Redesigning a minibinder against a Shewanella death domain-containing protein

The target is a death domain-containing protein from Shewanella.

Target sequence: MNEIIFETSWGEKLCFSPLISKAIADKFDIESEEWQGLADMEFNSAASLVSRLGKRLPTSTELHELHLWLTKTSDRSWPIGVNAIWSSTKSRNGCHCSVLLFNANCDADNDSRHCFVSCVSTICAEA

Starting binder sequence: VSERIIKEFKEIAKEILEYYLRSGLDPNELRQLRRFKGPNGLVELRMRFYRENGKVKAVFEIRQ

This is the structural model for those sequences.
């Protein structure tokens, strides 16, 4: 599983990290569960971890663009149907949107659900 | 665990299975997971599929 870099439909160049491993979550002392080496965790844990990595959670719209990219390129290294990925998109109180990359379904989930985590950063062109 | 959450989990699994079959992917590779906090600790739902004698079979597991 490699980082993914592409230009969104609105012209931003984004870099998505590989899904956060259990080893990385443990290195930062973030409480998580594990599925085949990948960490899944509550929203607040995900937000804390990406902040400590100097990055951010993707919005639900950014995850939709990732879904389109994975579909277009037929990438099979990401487990797109196993679990949803946390987005920064807030829903009702105590909930955030999560996105299942398989179909880009965005559901409002209680923050206590455990989802996978990908960090995103915007790649700026240097002038 | 609410019956609604289980039903939603199974419906998503069925949708992914249909995609695997339509796309020629191996349903034995399909795995689904949902974990969340319940009243007695962490709840875990799992779904997997496999072929047996040309038929696709499903296994649903819940741990509380």
């Amino acid at each position: 599983m490699n980082e993914i870099i592409f230009e969104t439909s609105w012209g931003e160049k984004l870099c998505f990290s590989p899904l956060i491993s259990k080893a990385i979550a443990d290195k930062f002392d973030i409480e998580s569960e594990e599925w085949q080496g990948l960490a899944d965790m509550e929203f607040n844990s995900a937000a804390s971890l990406v902040s400590r990595l100097g990055k951010r959670l993707p919005t639900s719209t950014e995850l939709h663009e990732l879904h389109l990219w994975l579909t277009k390129t037929s990438d099979r290294s990401w487990p797109i149907g196993v679990n949803a990925i946390w987005s920064s998109t807030k829903s009702r109180n105590g909930c955030h949107c999560s996105v299942l990359l398989f179909n880009a379904n965005c559901d409002a989930d209680n923050d206590s659900r455990h989802c996978f985590v990908s960090c995103v950063s915007t790649i700026c062109a240097e002038a | 665990v609410s019956e609604r959450i289980i039903k939603e989990f199974k419906e998503i699994a069925k949708e992914i299975l249909e995609y695997y079959l339509r796309s020629g992917l191996d349903p034995n590779e399909l795995r689904q997971l949902r974990r969340f906090k319940g009243p007695n600790g962490l709840v875990e739902l799992r779904m997997r599929f496999y072929r047996e004698n040309g038929k696709v079979k499903a296994v649903f597991e819940i741990r509380q």

All structures and binding effects here are computed predictions, and experiments might show something different.

R31L/Q32I/L33I/R34E changes the binder's first strand and the preceding loop. R31 and L33 rest on target W35, Q32 grazes target G81 and V82, and R34 forms a salt bridge with target D109. Would dropping this mutant mean missing a better binder?

Prediction: No, drop it; expected binding declines sharply, and no reliable pose emerges. Placing glutamate opposite target D109 may turn attraction into repulsion.

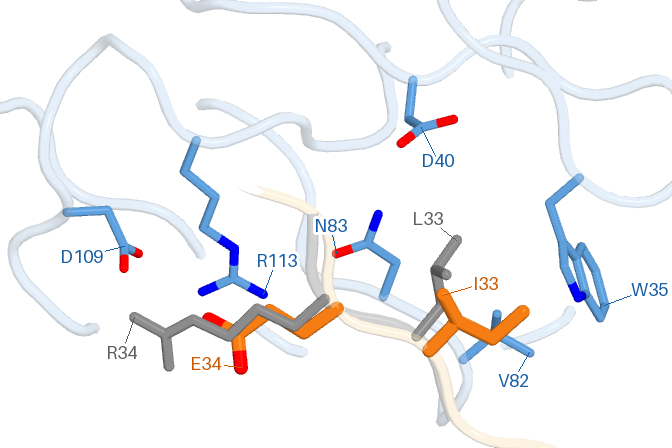
L33I and R34E overlaid on the earlier pose, with old side chains gray, new ones orange and target residues, including W35 and D109, blue. In every panel, a dashed line is a polar contact in that particular model; some don't hold up in repeat predictions, and the text doesn't count them.

Binder loop residue L25 lies against target R76, and L42, on the second strand, against target E33 and H114. Does L25V/L42E make a weaker binder?

Prediction: Yes, a much weaker one in the model, with no convincing placement. An acid beside target E33 is a plausible cause, though the shorter valine may contribute.

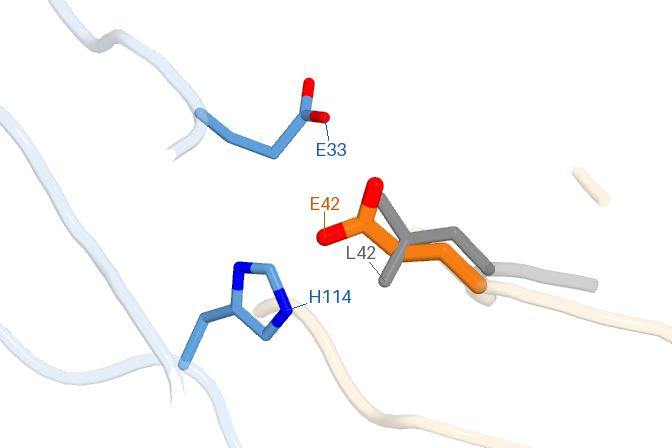
L42E overlaid on the earlier pose, near target E33 and H114.

L25Y/R35N/F36E/K37Y replaces the same loop leucine and three first-strand residues. R35 makes a salt bridge with target D40, F36 leans on target R113, and K37 brushes target E42 and S112. Which way does binding move, if at all?

Prediction: Steeply downward, with no dependable computed complex. Asparagine cannot keep the salt bridge, and an added acid probably suits this largely acidic patch poorly.

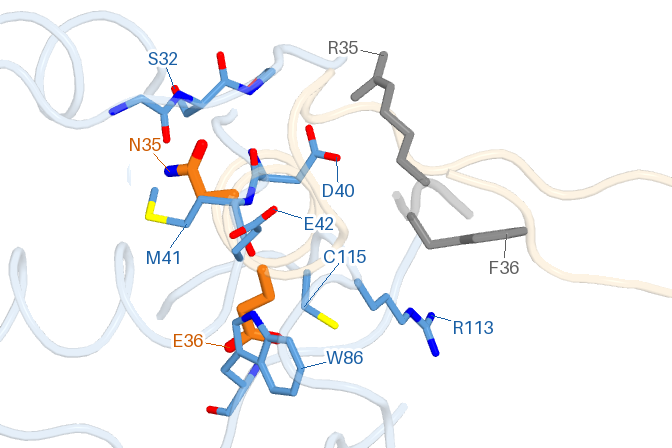
R35N and F36E overlaid on the earlier pose, near target D40, E42 and R113.

R34M/R35E replaces the strand arginines that pair with target D109 and D40, respectively. Would I lose a better binder by discarding it?

Prediction: No; modelled binding falls heavily and the pose is uncertain. Neither replacement is positive, which suggests that at least one of these charge pairs matters.

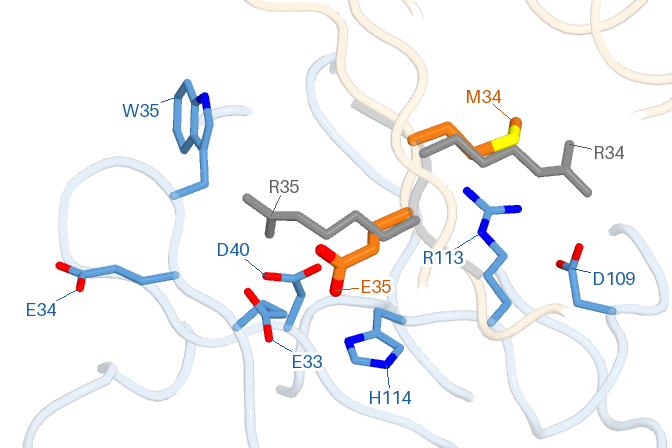
R34M and R35E overlaid on the earlier pose, near target D40 and D109.

Y19, on the binder's first helix, sits against target F102, while strand residue Q32 only skims target G81 and V82. Might Y19F/Q32T weaken binding?

Prediction: Yes, it is predicted to be far weaker, without a trustworthy pose. The original contacts do not explain so large a loss from such modest substitutions.

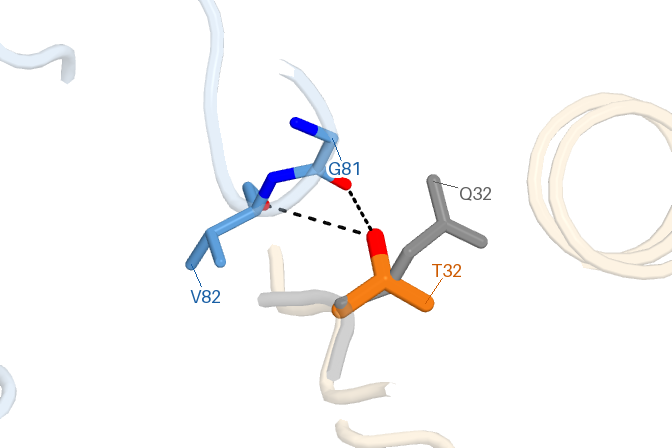
Q32T beside target G81 and V82.

Y19F/L25R/Q32M/F36T revisits those two positions and also replaces L25, next to target R76, and F36, next to target R113. What is the direction of any change?

Prediction: Upward; computed binding improves, and this mutant replaces the starting design as the running best. T36 gains a hydrogen bond to target S112 while still touching R113. F19 and M32 keep their predecessors' contacts, as does R25 despite meeting a like charge. The new bond may help, but no substitution is isolated. Y19F is tolerated here, casting suspicion on Q32T in the previous mutant.

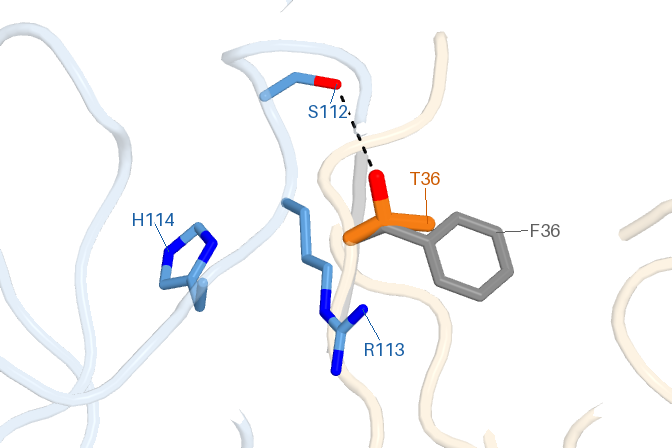
F36T with target S112, R113 and H114.

Binder helix residue E8 has no steady target contact. Strand residue L33 touches target W35 and pairs its backbone with target V82. Would leaving out E8K/L33I mean missing a better binder?

Prediction: Yes, keep it; it is expected to bind better and becomes the running best. K8 forms a salt bridge with target D107, and the branched I33 adds packing against target V82 and N83. Either could explain the gain, which comes despite T36 losing its hydrogen bond.

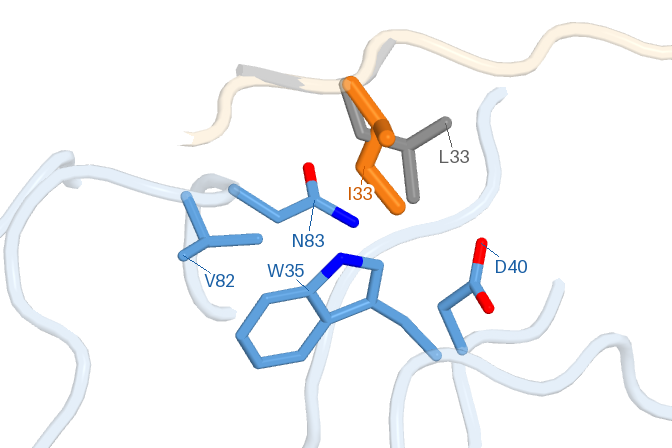
L33I among target W35, D40, V82 and N83.

In the binder's loop, R25 touches target R76 and E29 forms a salt bridge with it. On the strand, I33 nestles against target W35, and K37 pairs its backbone with target S112. Is R25Y/E29G/I33A/K37Q a weaker binder?

Prediction: Yes, far weaker as modelled, with no settled pose. Alanine probably gives up strand packing, while glycine removes a charge partner and may loosen the loop.

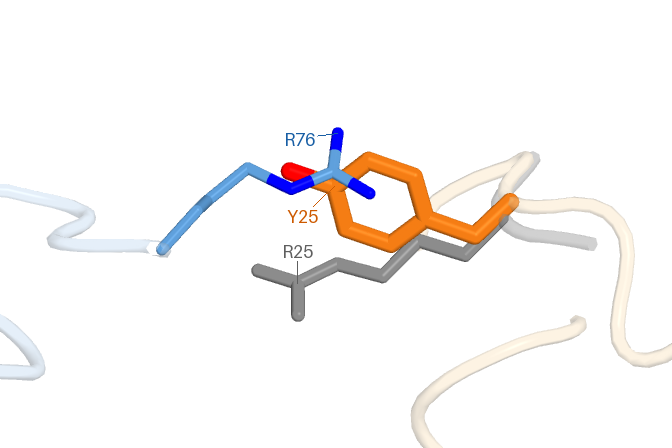
R25Y overlaid on the earlier pose, beside target R76.

F19D/E29D replaces the helix ring that meets target F102 and shortens the loop acid paired with target R76. Where does binding go?

Prediction: Downward; expected binding deteriorates. D19 still touches target F102, but binder E15 no longer does, and D29 has no steady contact. Aspartate is probably a poor partner for the ring and too short for the loop's salt bridge.

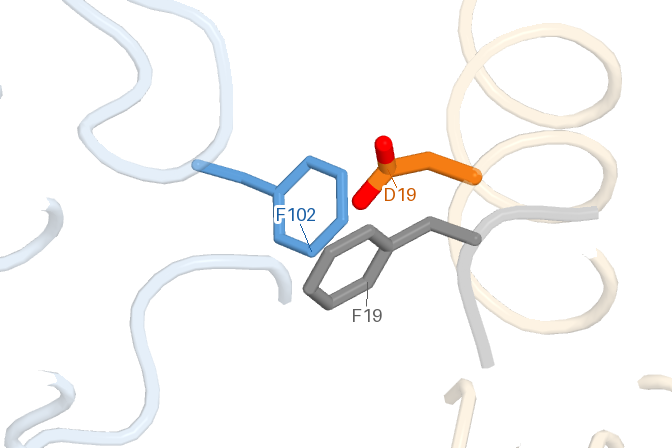
F19D beside target F102.

Helix residue I16 contacts target G81 and F102, and strand residue I33 contacts target W35, V82 and N83. If I set I16M/I33K aside, do I miss an improvement?

Prediction: No; predicted binding drops greatly, leaving no credible pose. Lysine may be costly between the target's tryptophan and valine, or methionine may crowd the helix contact.

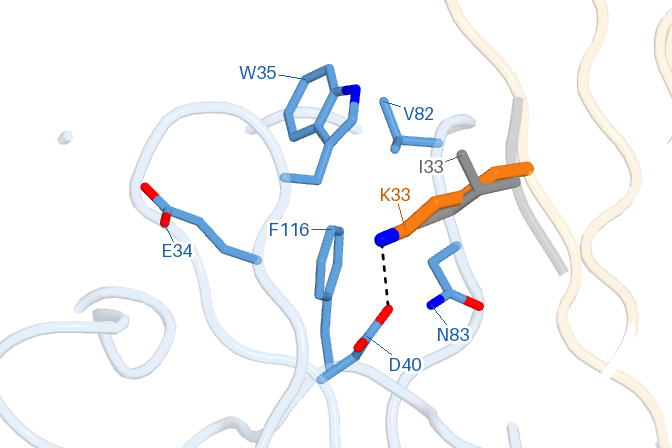
I33K among target W35, D40, V82 and F116.

E15K/I16F/R35S/L42I alters two helix residues touching target F102, the strand arginine paired with target D40, and the leucine against target E33 and H114. Does it weaken the binder?

Prediction: Yes, severely in the model, which finds no reliable placement. Serine cannot replace arginine's charge or reach, and a ring at position 16 may be too bulky, but the effects cannot be separated.

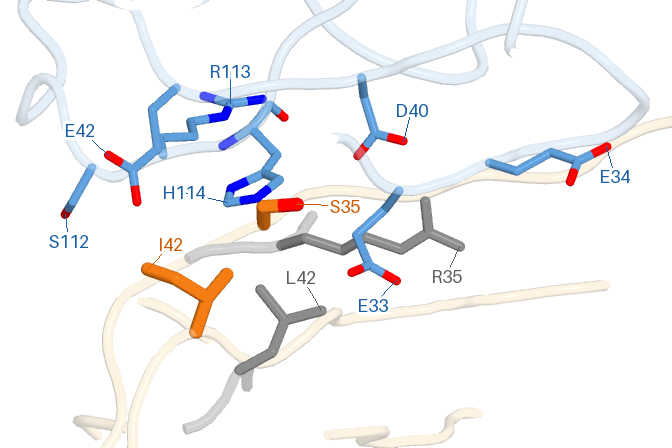
R35S and L42I overlaid on the earlier pose, near target E33, D40 and H114.

Binder K8 and R35 pair with target D107 and D40, I16 meets target G81 and F102, and K37's backbone bonds to target S112. Which way does K8G/I16F/R35Q/K37H shift binding?

Prediction: Far downward, and the computed pose is unreliable. Losing positive charges against an acidic surface is a likely cause, and glycine may also destabilize the helix.

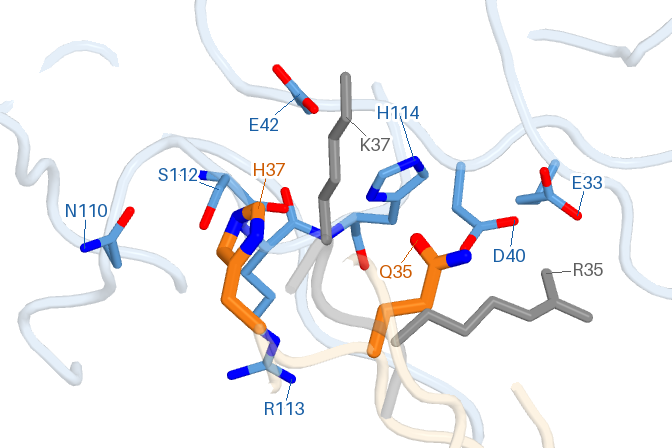
R35Q and K37H overlaid on the earlier pose, near target D40, E42 and S112.

I16M/K37E lengthens the helix side chain facing target G81 and F102 and reverses the strand charge beside target S112. Would dropping it cost us a better binder?

Prediction: No; modelled binding is much poorer, with no clear pose. Methionine may crowd the surface, or glutamate may be repelled by nearby target acids.

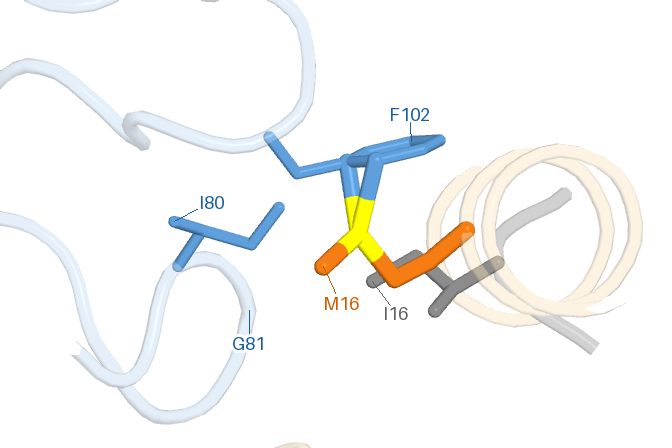
I16M with target I80, G81 and F102.

K8E/R25K reverses the helix charge paired with target D107 and exchanges the loop arginine resting on target R76. Is the result weaker?

Prediction: Yes, it is expected to be weaker. E8 makes no steady contact, whereas K25 still touches target R76. The lost salt bridge is the simpler explanation, although it is not tested alone.

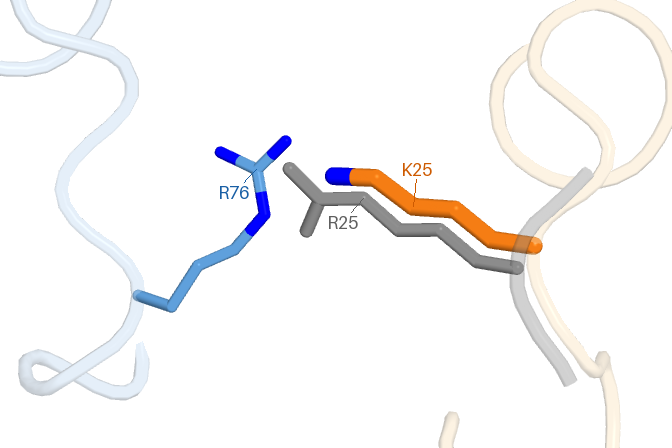
R25K beside target R76.

Helix residues R4 and I5 have no lasting target contacts, F19 touches target F102, and loop residue R31 lies on target W35. How does binding respond to R4E/I5L/F19Y/R31K?

Prediction: Computed binding goes down. Y19 keeps the ring contact, but K31 only grazes the target, and binder K37 loses its backbone bond to target S112. Arginine's flat end may suit tryptophan better than lysine's tip does.

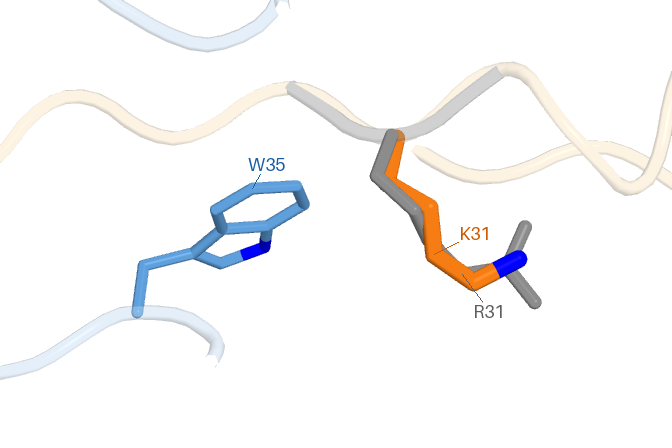
R31K beside target W35.

I16A/S23E trims the helix residue against target G81 and F102 and replaces a helix serine with no steady contact. Would I miss a better binder by skipping it?

Prediction: Yes; predicted binding improves, making this the running best. A16 keeps only target F102, and E23 brushes target R76. Binder F19 now reaches target I80, while Y20 rests on target G81 and hydrogen bonds to its backbone. Alanine may let the helix settle closer, consistent with the losses in mutants carrying methionine or phenylalanine here, though S23E could contribute.

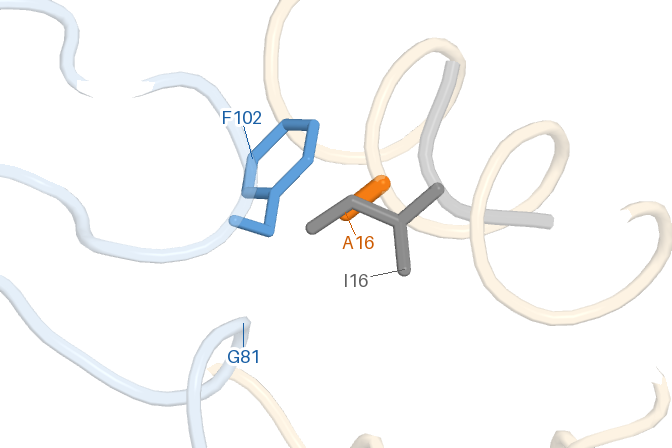
I16A with target G81 and F102.

Loop residue R31 now meets target W35 through both packing and a backbone hydrogen bond, and strand residue I33 touches target W35 and N83. Does R31N/I33M bind more weakly?

Prediction: Yes, the modelled binding is weaker. N31 still touches target W35 but loses the hydrogen bond. M33 adds target D40, V82 and F116, and binder I12 gains target F102. These extra contacts apparently do not make up for losing the arginine or the more rigid isoleucine.

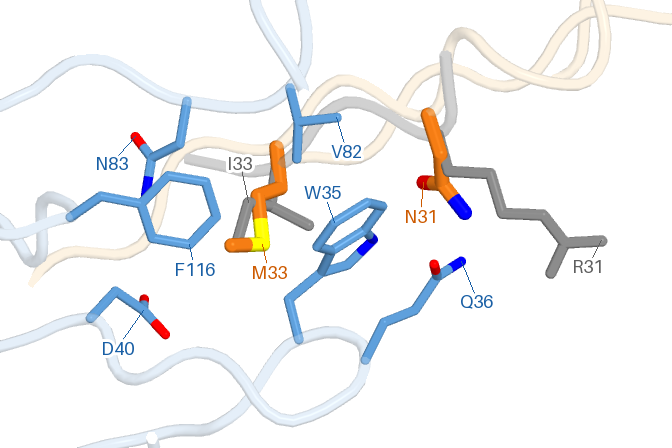
R31N and I33M with target W35, D40, V82 and F116.

Helix residue I12 skims target L100 and F102. Loop residue R25 lies against target R76 and I80 and hydrogen bonds to the backbone of target D75. In which direction does I12V/R25F move binding?

Prediction: Downward in the model. V12 rests against target F102, and F25 preserves the loop packing without the hydrogen bond. That bond may be worth more than relief from neighboring positive charges, though valine's share is unknown.

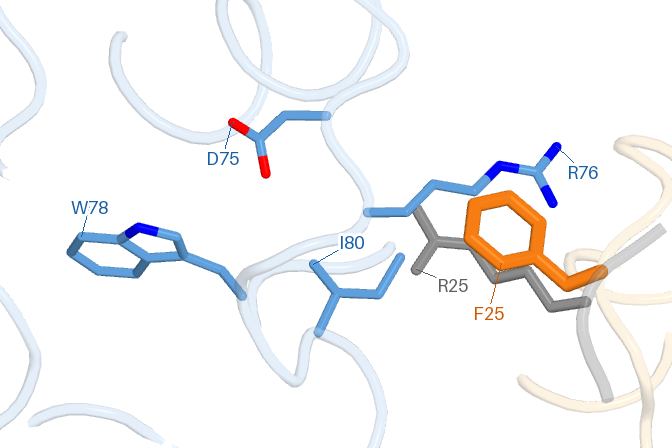
R25F with target D75, R76, W78 and I80.

The best design overall carries E8K/I16A/Y19F/S23E/L25R/Q32M/L33I/F36T. It is predicted to bind far better than the start, with a confidently modelled interface.

Final binder sequence: VSERIIKKFKEIAKEALEFYLREGRDPNELRMIRRTKGPNGLVELRMRFYRENGKVKAVFEIRQ

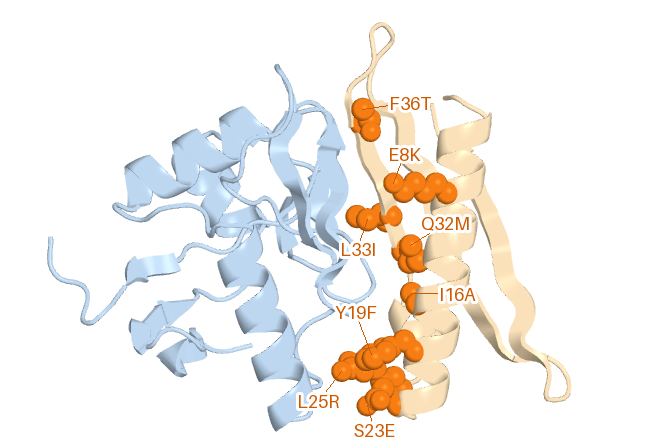
The final complex, with the target pale blue, the binder pale orange and side chains that differ from the start as orange spheres.

The predictions favor a binder strand whose backbone pairs with target V82, H114 and S112 through positions 33, 35 and 37. They favor isoleucine at 33 and arginine at 31 against target W35, and leucine at 42 against target E33 and H114. Positive binder residues K8, R34, R35 and K37 complement target D107, D109, D40 and E31, respectively. On the helix, a small residue at 16 with aromatic F19 and Y20 suits the target patch of I80, G81 and F102, while loop arginine 25 reaches the backbone of target D75.

Because substitutions come in groups, single-position lessons remain inferences. With that caution, the predictions favor avoiding acids at binder positions 8, 19, 34, 35, 37 and 42, bulky residues at 16, alanine or lysine at 33, a shorter side chain at 29, and replacement of the arginines at 25, 31, 34 and 35.